Designing an antibody Fv against an S24 family peptidase

The target is an S24 family peptidase from Thalassobaculum sp., possibly a single domain of it: MTGSALAIARIEDLSRGRLLPVSTDGMEPTLHERGYAVVAPCDRVSSDGVYVLLHQGATIYRRCQLRVDGQIRLTLDNVAYRGAADCDMPTDEANAMVLGRVVGVCNAI

The starting antibody Fv is: VH: EVKLEESGGGLVQPGGSMKLSCVASGFTSIVSSINWVRQSPEKGLEWVAEIITWKLLDVTYYAESVKGRFTISSDKSKRSVYLQMNNLRAEDTGIYFCSLIEDFNMYWGQGTLVTVSS VL: QAVVTQESALTTSPGETVTLTCRSSTGAITIFRSANWVQEKPDHLFTGLIGGTSNRVPGVPARFSGSLIGDKAALTITGAQTDDEAIYFCALYYSRSIVFGGGTKLTVL

Backbone model:
């Protein structure tokens, strides 16, 4: 599995996605600071994955995990922040902030 | 520089309708969060509605006190956001501000007065 | 329903440091339940000062700073000036809505 096959699949996914900048290192190495995320708009966390949340007009990236107790766990992928930003919240509160799901990454060359 | 200019306020009778406008410029974010906030002596500052625009997607949110009566909308070609207010009540009286929030930064217009009085 | 509580009035003198506080009935202020500070001058001239609890809005003088003190959001004016006399509102972002405090009237004598 090389960049060719992955690039083709991601290009087809990109046809429905929108680019948003990544401005922090909280999701390294999954999302690179000063890179871009390809975001498919949605209004809820429907599956485990990386989501963009909108809070005070700022885009905030988190890994969201559906819990069996009706909560959503939000975490950062960067191990430097392990545990420090972990947050559990009610599903309705998290979904109120959801702008979309991250479906791809674009880096500057 | 972000600039916001409201218009469309005035005197209206209870049960009437009014449409407010906000012309917004000088912001650069791909995702725009534009809000209506009103001020009255009785209730102070009260958030009314939000529109989030992201290319072909507009998402709207309303305070419970105005749901079903007010509609927020946008016209990107005119850089404008609107608040259609129907079935107005005396408690809707106040100064209505357009506010843009971009990367935690909240910007305000000058306000437009709405008076609901018989 | 969240309630945001602020001091009703404070008095300071030019050159002094003054701190305004803001507390939410919903508990701790976090990244996803964050505070804004807004200044009102006559006649109904509103200016955003601080967003996301500690982020200064561009163009706002450096003497304005935002922080957390315990469970309260705080606005500190270091070296108050006579034209800082105004009403200062705290706004809490919560579940896609904004809840404003009653405002603090700051007098600078």
């Amino acid at each position: 599995m090389t960049g060719s096959a992955l690039a083709i699949a991601r290009i087809e996914d990109l046809s429905r996605g929108r680019l948003l900048p990544v401005s922090t290192d909280g999701m390294e190495p999954t999302l690179h600071e000063r890179g871009y995320a390809v975001v498919a708009p949605c209004d809820r966390v429907s599956s485990d994955g990386v989501y963009v949340l909108l809070h005070q007009g700022a885009t905030i990236y988190r890994r969201c995990q559906l819990r069996v107790d009706g909560q959503i766990r939000l975490t950062l992928d960067n191990v430097a922040y392990r545990g420090a930003a972990d947050c559990d919240m009610p599903t309705d509160e998290a979904n109120a902030m959801v702008l979309g799901r991250v479906v791809g990454v674009c880096n500057a060359i | 520089e972000v600039k916001l200019e409201e218009s469309g306020g005035g005197l209206v009778q209870p049960g009437g309708s009014m449409k407010l406008s906000c012309v917004a410029s000088g912001f650069t974010s791909i995702v725009s969060s534009i809000n209506w906030v009103r001020q009255s002596p009785e209730k102070g500052l009260e958030w009314v509605a939000e529109i989030i625009t992201w290319k072909l997607l507009d998402v709207t949110y309303y305070a419970e006190s105005v749901k079903g009566r007010f509609t927020i909308s946008s016209d990107k070609s005119k850089r404008s956001v609107y608040l259609q207010m129907n079935n107005l009540r005396a408690e809707d009286t106040g100064i209505y501000f357009c506010s843009l929030i971009e990367d935690f930064n909240m910007y305000w217009g000058q306000g437009t007065l709405v008076t609901v009085s018989s | 329903q969240a309630v945001v509580t602020q001091e009703s009035a404070l008095t300071t003198s030019p050159g002094e440091t003054v701190t305004l506080t803001c507390r939410s009935s919903t508990g701790a202020i976090t990244i996803f339940r964050s505070a804004n500070w807004v200044q009102e001058k006559p006649d109904h001239l509103f200016t955003g000062l601080i967003g996301g609890t500690s982020n200064r809005v561009p163009g706002v003088p450096a003497r304005f700073s935002g922080s957390l003190i315990g469970d309260k959001a705080a606005l500190t004016i270091t070296g108050a000036q006579t034209d800082d006399e105004a009403i200062y509102f705290c706004a809490l972002y919560y579940s896609r809505s904004i809840v404003f405090g009653g405002g603090t009237k700051l007098t600078v004598l």

The site centres on the target's Gln56–Gly57 loop and the strands flanking it. On one side, the heavy chain lays Trp54 across target Arg18, Leu20, Val39, Pro41 and Leu99. On the other, the light chain sets Phe32 in a largely hydrophobic patch that includes target Ile60, Leu74, Met89 and Met97, beside a helix carrying Glu93 and Ala96. Residues are numbered sequentially along each chain, not by an antibody scheme.

Every structure and every effect on binding here is computed, not measured. Each round modifies the incumbent, the best design so far, and is compared with it.

Round 1 makes heavy Val31Leu + Phe104Leu, and predicted binding is weaker. Heavy Leu31 still meets target Leu54 and Leu99, while heavy Leu104 keeps the backbone hydrogen bond to target Gln56 and the packing against Gln56 and Ala58. Heavy Tyr61 even gains a bond to the target's Ala96 backbone. The contacts offer no clear explanation, and either replacement could be responsible.

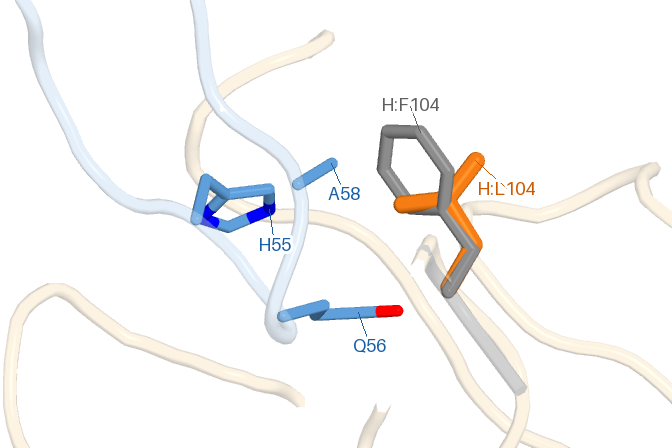
Heavy Phe104Leu beside target His55, Gln56 and Ala58, with the old side chain gray, the new one orange and target residues blue. Here and below, any dashes link polar atoms that lie close in one sampled model; some don't hold up in repeat predictions, and the text doesn't count them.

In round 2, light Tyr93Trp is predicted to be neutral. The indole lies against target His55 and Gln56 as the phenol did, so the larger ring finds no new partner. Tyrosine stays.

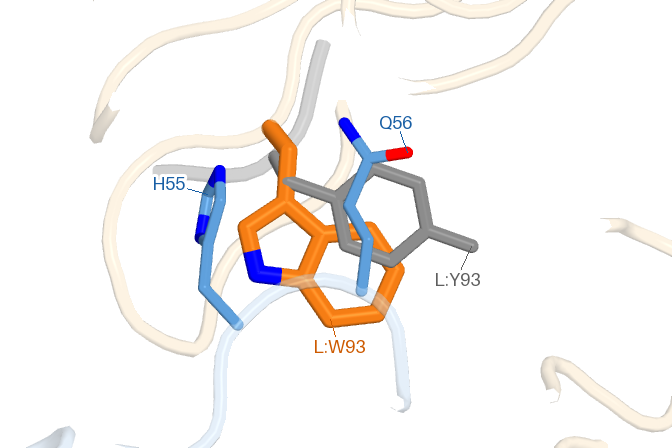
Light Tyr93Trp beside target His55 and Gln56.

Round 3, heavy Phe104Leu + light Arg96Asp, ranks lower. Light Arg96 donates hydrogen bonds to the backbone of target Leu54, Ala96 and Met97. Aspartate, short and unable to donate to carbonyls, holds no lasting contact. Heavy Leu104 keeps the old partners, and heavy Tyr61 again reaches target Ala96. Losing the arginine is a plausible cost, though the leucine may contribute.

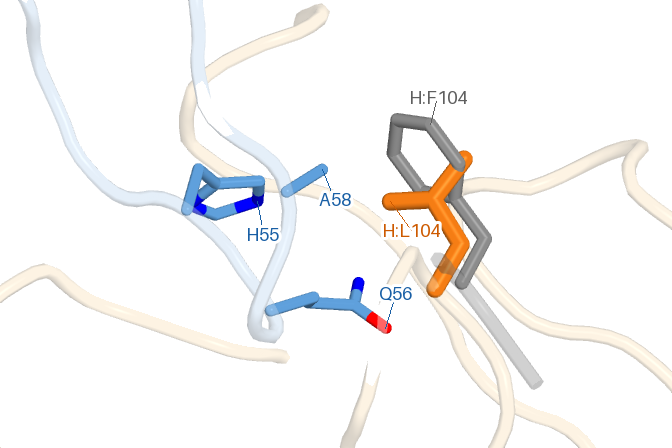
Heavy Phe104Leu with target His55, Gln56 and Ala58.

With heavy Phe104Tyr + light Ile31Glu in round 4, the design is expected to be a stronger binder. Heavy Tyr104 preserves the phenylalanine's contacts. Light Glu31 retains the backbone bond to target His55 and trades packing against Ile60 for a salt bridge with Arg62, while light Phe32 loses touch with target Leu53 and Arg62. The charge pair is the more obvious gain, but the replacements are not tested separately. Both enter the incumbent.

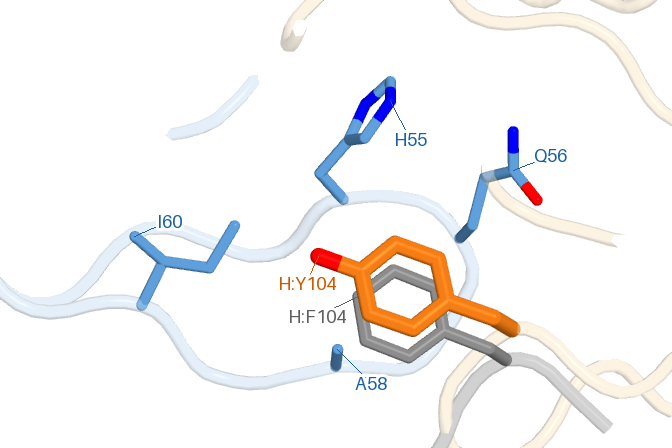
Heavy Phe104Tyr near target His55, Gln56, Ala58 and Ile60.

Round 5 tries light Tyr93Leu, and predicted affinity is lower. Leucine still touches target Gln56 and adds a backbone bond to it, and heavy Tyr104 picks up target His55. However, light Ser34 loses its hydrogen bond to His55, and light Asn36 and Gly52 lose theirs to Gln56. Since tryptophan is tolerated, an aromatic ring here may support the surrounding polar network.

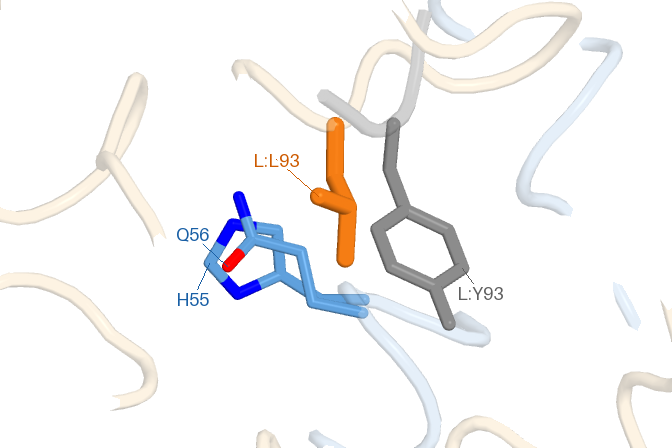
Light Tyr93Leu beside target His55 and Gln56.

For heavy Ile101Val + Tyr104Gly in round 6, predicted binding is far weaker. Heavy Val101 still contacts target Gln56, and heavy Leu57 gains contact with target Pro41. Heavy Gly104 keeps the backbone bond to Gln56 but has no side chain to cover Gln56 and Ala58. That missing ring, perhaps with added loop flexibility, is the likelier cause, although the valine cannot be excluded.

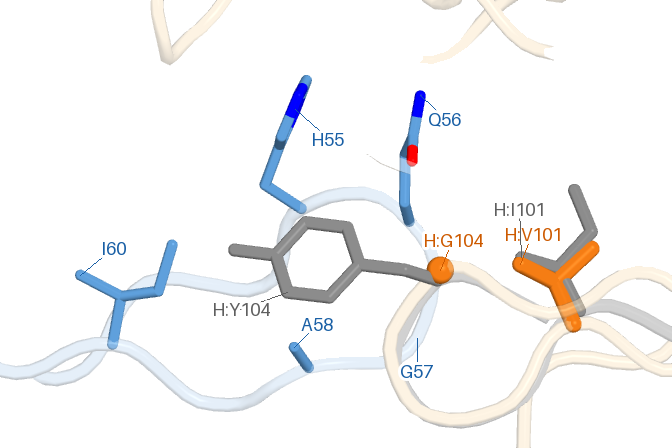
Heavy Tyr104Gly and Ile101Val around target His55, Gln56, Gly57, Ala58 and Ile60.

Light Arg96Gly, in round 7, is predicted to be deleterious. The arginine's bonds to the backbone of target Leu54 and Ala96 disappear, and glycine only grazes Ala96. New contacts from heavy Tyr61 to target Ala96 and from heavy Tyr104 to target His55 evidently do not compensate. This time the arginine is replaced alone, which supports the idea that its reach and hydrogen bond donors matter.

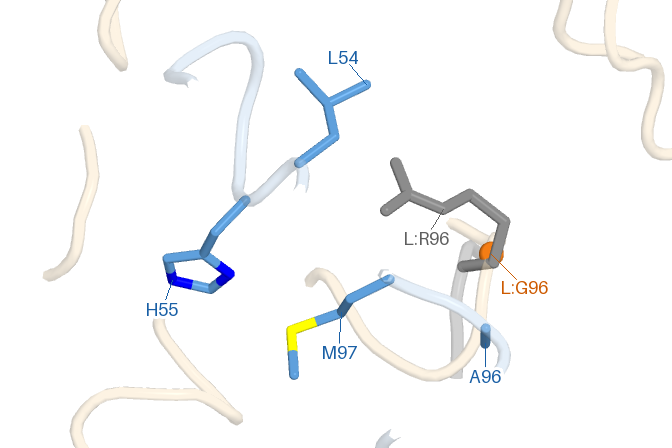
Light Arg96Gly near target Leu54, His55, Ala96 and Met97.

Round 8 makes heavy Asp58Glu, with essentially no change in predicted affinity. Neither acid engages the target consistently, so the extra methylene has little to act on. The incumbent stands.

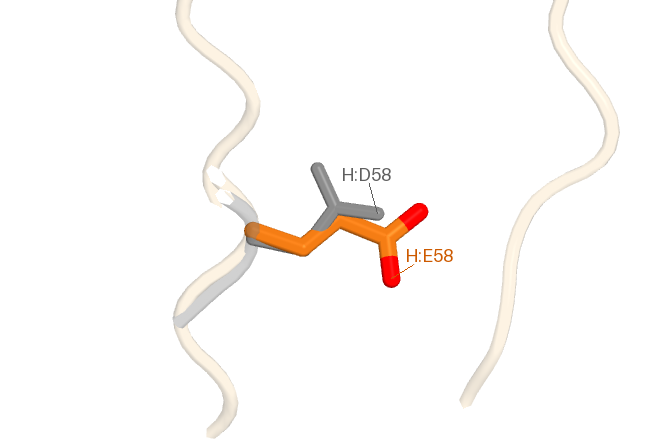
Heavy Asp58Glu, with no target residue close enough to be drawn.

In round 9, heavy Leu56Glu ranks higher. Leucine only brushes target Arg18, whereas glutamate forms a salt bridge with it, and neighbouring heavy Leu57 settles against target Pro41. A carboxylate appears to suit this basic edge of the site better than an underused hydrophobic group. Heavy Glu56 is carried forward.

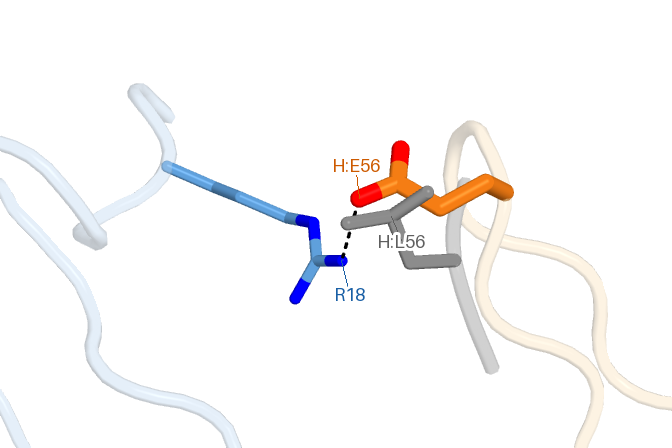
Heavy Leu56Glu beside target Arg18.

Round 10 combines heavy Ile30Phe + Tyr104Ser, and the result is expected to be a weaker binder. Heavy Phe30 meets the same target residues as isoleucine, Leu20 and Pro21. Heavy Ser104 keeps the backbone bond and some packing at target Gln56 but no longer reaches Ala58. Leucine, glycine and serine at heavy 104 all appear in lower-ranking designs, which suggests a preference for a ring, though each comes with a second replacement.

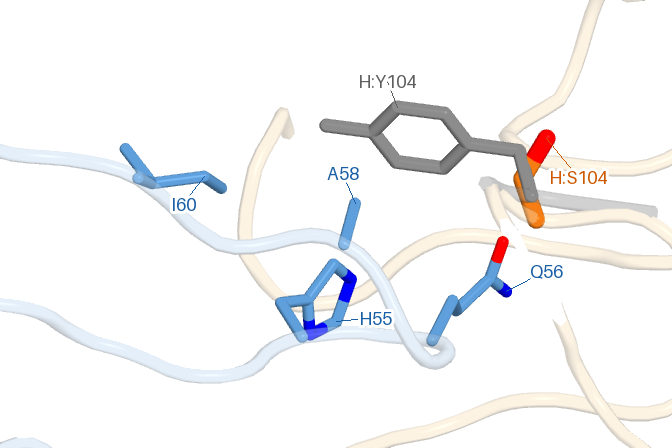
Heavy Tyr104Ser near target His55, Gln56, Ala58 and Ile60.

Predicted affinity is lower with light Phe32Leu in round 11. Phenylalanine spans target His55, Ile60, Leu74, Met89 and Met97, and of these leucine keeps only His55 and Met89. Target His55 gains hydrogen bonds from the light Leu32 backbone and heavy Tyr104 but loses the one from light Glu31, and light Arg96 releases target Leu54. Hydrophobicity alone seems insufficient: the patch probably needs the breadth of the ring.

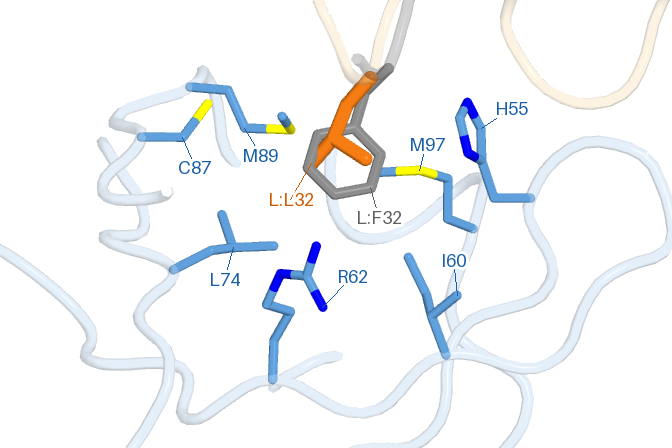
Light Phe32Leu among target His55, Ile60, Arg62, Leu74, Cys87, Met89 and Met97.

Round 12 introduces light Tyr94Trp, and the design ranks about level with the incumbent. Tyrosine rests against target Glu93, which tryptophan hardly reaches. Light Tyr93 gains contact with target His55, while heavy Ile30 loses target Pro21. These shifts either cancel or matter little, and tyrosine is retained.

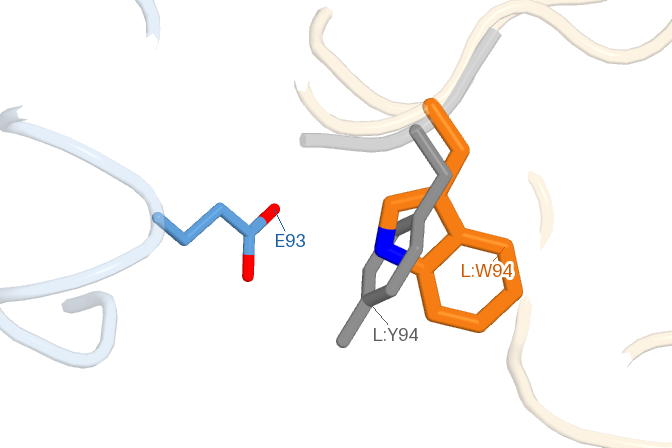
Light Tyr94Trp beside target Glu93.

Heavy Lys55Gly, in round 13, is predicted to be beneficial. Lysine lies against target Arg18, putting like charges close together. Glycine gives up nearly all that contact, and heavy Trp54 recovers the backbone bond to Arg18 that it had in the starting design. Relief of repulsion could explain this, as could glycine's freedom to let the loop adjust. Heavy Gly55 joins the incumbent.

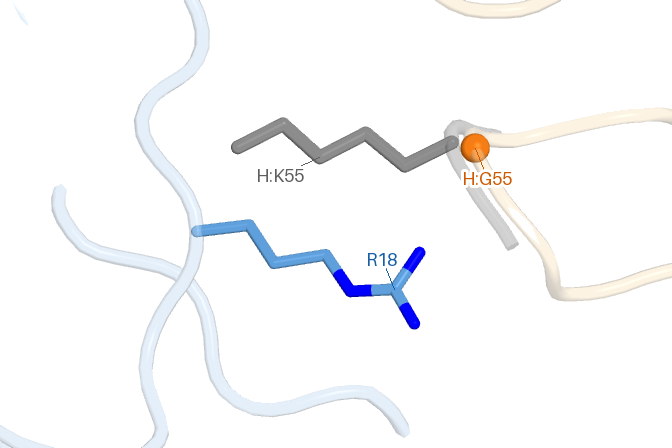
Heavy Lys55Gly beside target Arg18.

Round 14 pairs heavy Ile101Ala + light Ser95Leu, and predicted binding is about unchanged. Even alanine at heavy 101 maintains contact with target Gln56. Light Leu95 rests against target Asp92 and Glu93, where serine only skims Glu93 and Ala96. Light Ser34 gains a backbone bond to target Gln56, and light Phe32 loses target Leu53. Neither replacement is kept.

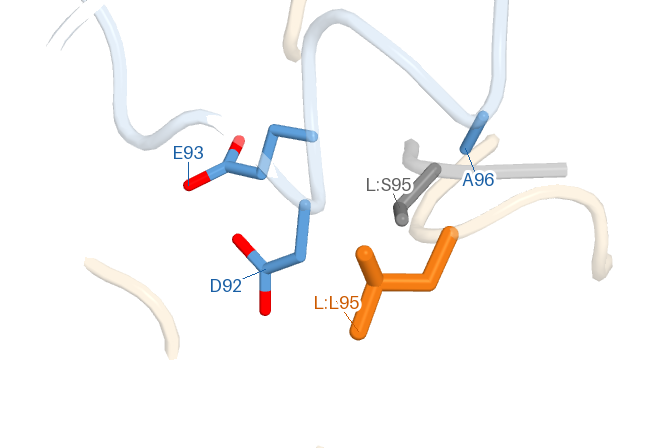
Light Ser95Leu near target Asp92, Glu93 and Ala96.

In round 15, light Phe32Leu + Ala35Lys ranks lower. Light Leu32 touches target His55, Cys87 and Met89 but abandons Leu53, Ile60, Leu74 and Met97. Light Lys35 makes a backbone bond to target Gln56, which alanine scarcely contacts, and heavy Tyr104 engages target His55. Meanwhile light Glu31 loses both its His55 bond and its Arg62 salt bridge, and light Ser34 loses its bond to Gln56. As in round 11, shrinking Phe32 seems to unsettle its neighbours; the lysine's own effect is unresolved.

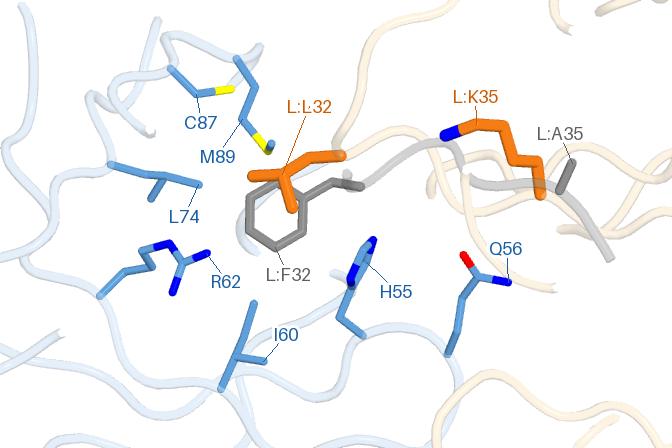
Light Phe32Leu and Ala35Lys around target His55, Gln56, Ile60, Arg62, Leu74, Cys87 and Met89.

Round 16 takes light Ser95Leu alone, and it is predicted to be neutral. Leucine again meets target Asp92 and Glu93, acidic partners that offer a hydrophobic group little. Heavy Val31 gains target Thr59 and heavy Tyr104 gains His55, while light Glu31 loses His55 and light Phe32 loses Leu53. Serine stays. Together with round 14, this suggests that shortening heavy Ile101 also costs little.

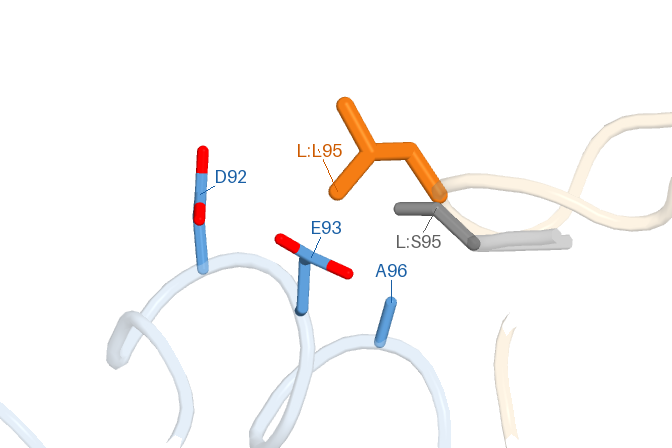
Light Ser95Leu beside target Asp92, Glu93 and Ala96.

The best design overall is the incumbent from round 13, carrying heavy Lys55Gly + Leu56Glu + Phe104Tyr and light Ile31Glu. Its predicted binding is far stronger than the starting design's, and its interface is modelled with confidence. Its sequence is: VH: EVKLEESGGGLVQPGGSMKLSCVASGFTSIVSSINWVRQSPEKGLEWVAEIITWGELDVTYYAESVKGRFTISSDKSKRSVYLQMNNLRAEDTGIYFCSLIEDYNMYWGQGTLVTVSS VL: QAVVTQESALTTSPGETVTLTCRSSTGAITEFRSANWVQEKPDHLFTGLIGGTSNRVPGVPARFSGSLIGDKAALTITGAQTDDEAIYFCALYYSRSIVFGGGTKLTVL

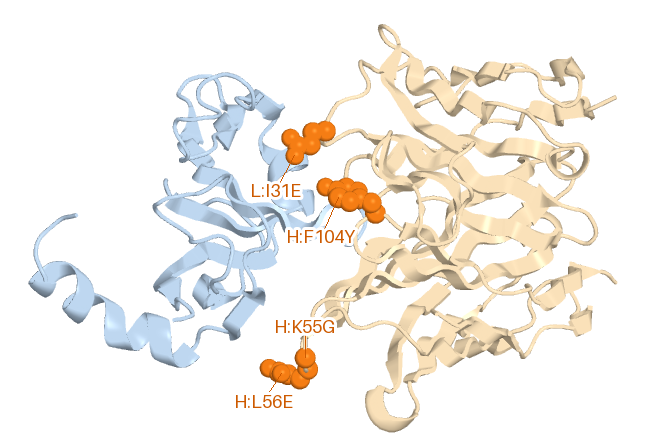
The whole final complex, with the target pale blue, the binder pale orange and side chains that differ from the start as orange spheres.

The predictions favor a binder that surrounds the target's His55–Ala58 segment with hydrogen bonds and aromatic rings. Heavy Asp103 and Tyr104 pair backbone to backbone with target Gly57 and Gln56, and light Ser34, Asn36 and Gly52 add further bonds. Light 93 does best as an aromatic, as heavy 104 probably does. On the flanks, the predictions favor phenylalanine at light 32 for the hydrophobic patch and arginine at light 96 to reach the target backbone. Heavy Trp54 spans the other hydrophobic surface, and light Arg33 pairs with target Glu93, though neither is ever replaced.

Around the rim, the predictions favor complementary charge: glutamate at heavy 56 and glycine instead of lysine at heavy 55, both beside target Arg18, and probably glutamate at light 31 opposite Arg62. Extra bulk at heavy 58 or light 93, 94 or 95 brings no predicted gain. What they suggest avoiding is a smaller, non-aromatic side chain at light 32, light 93 or heavy 104, the loss of light Arg96, and a positive charge next to target Arg18.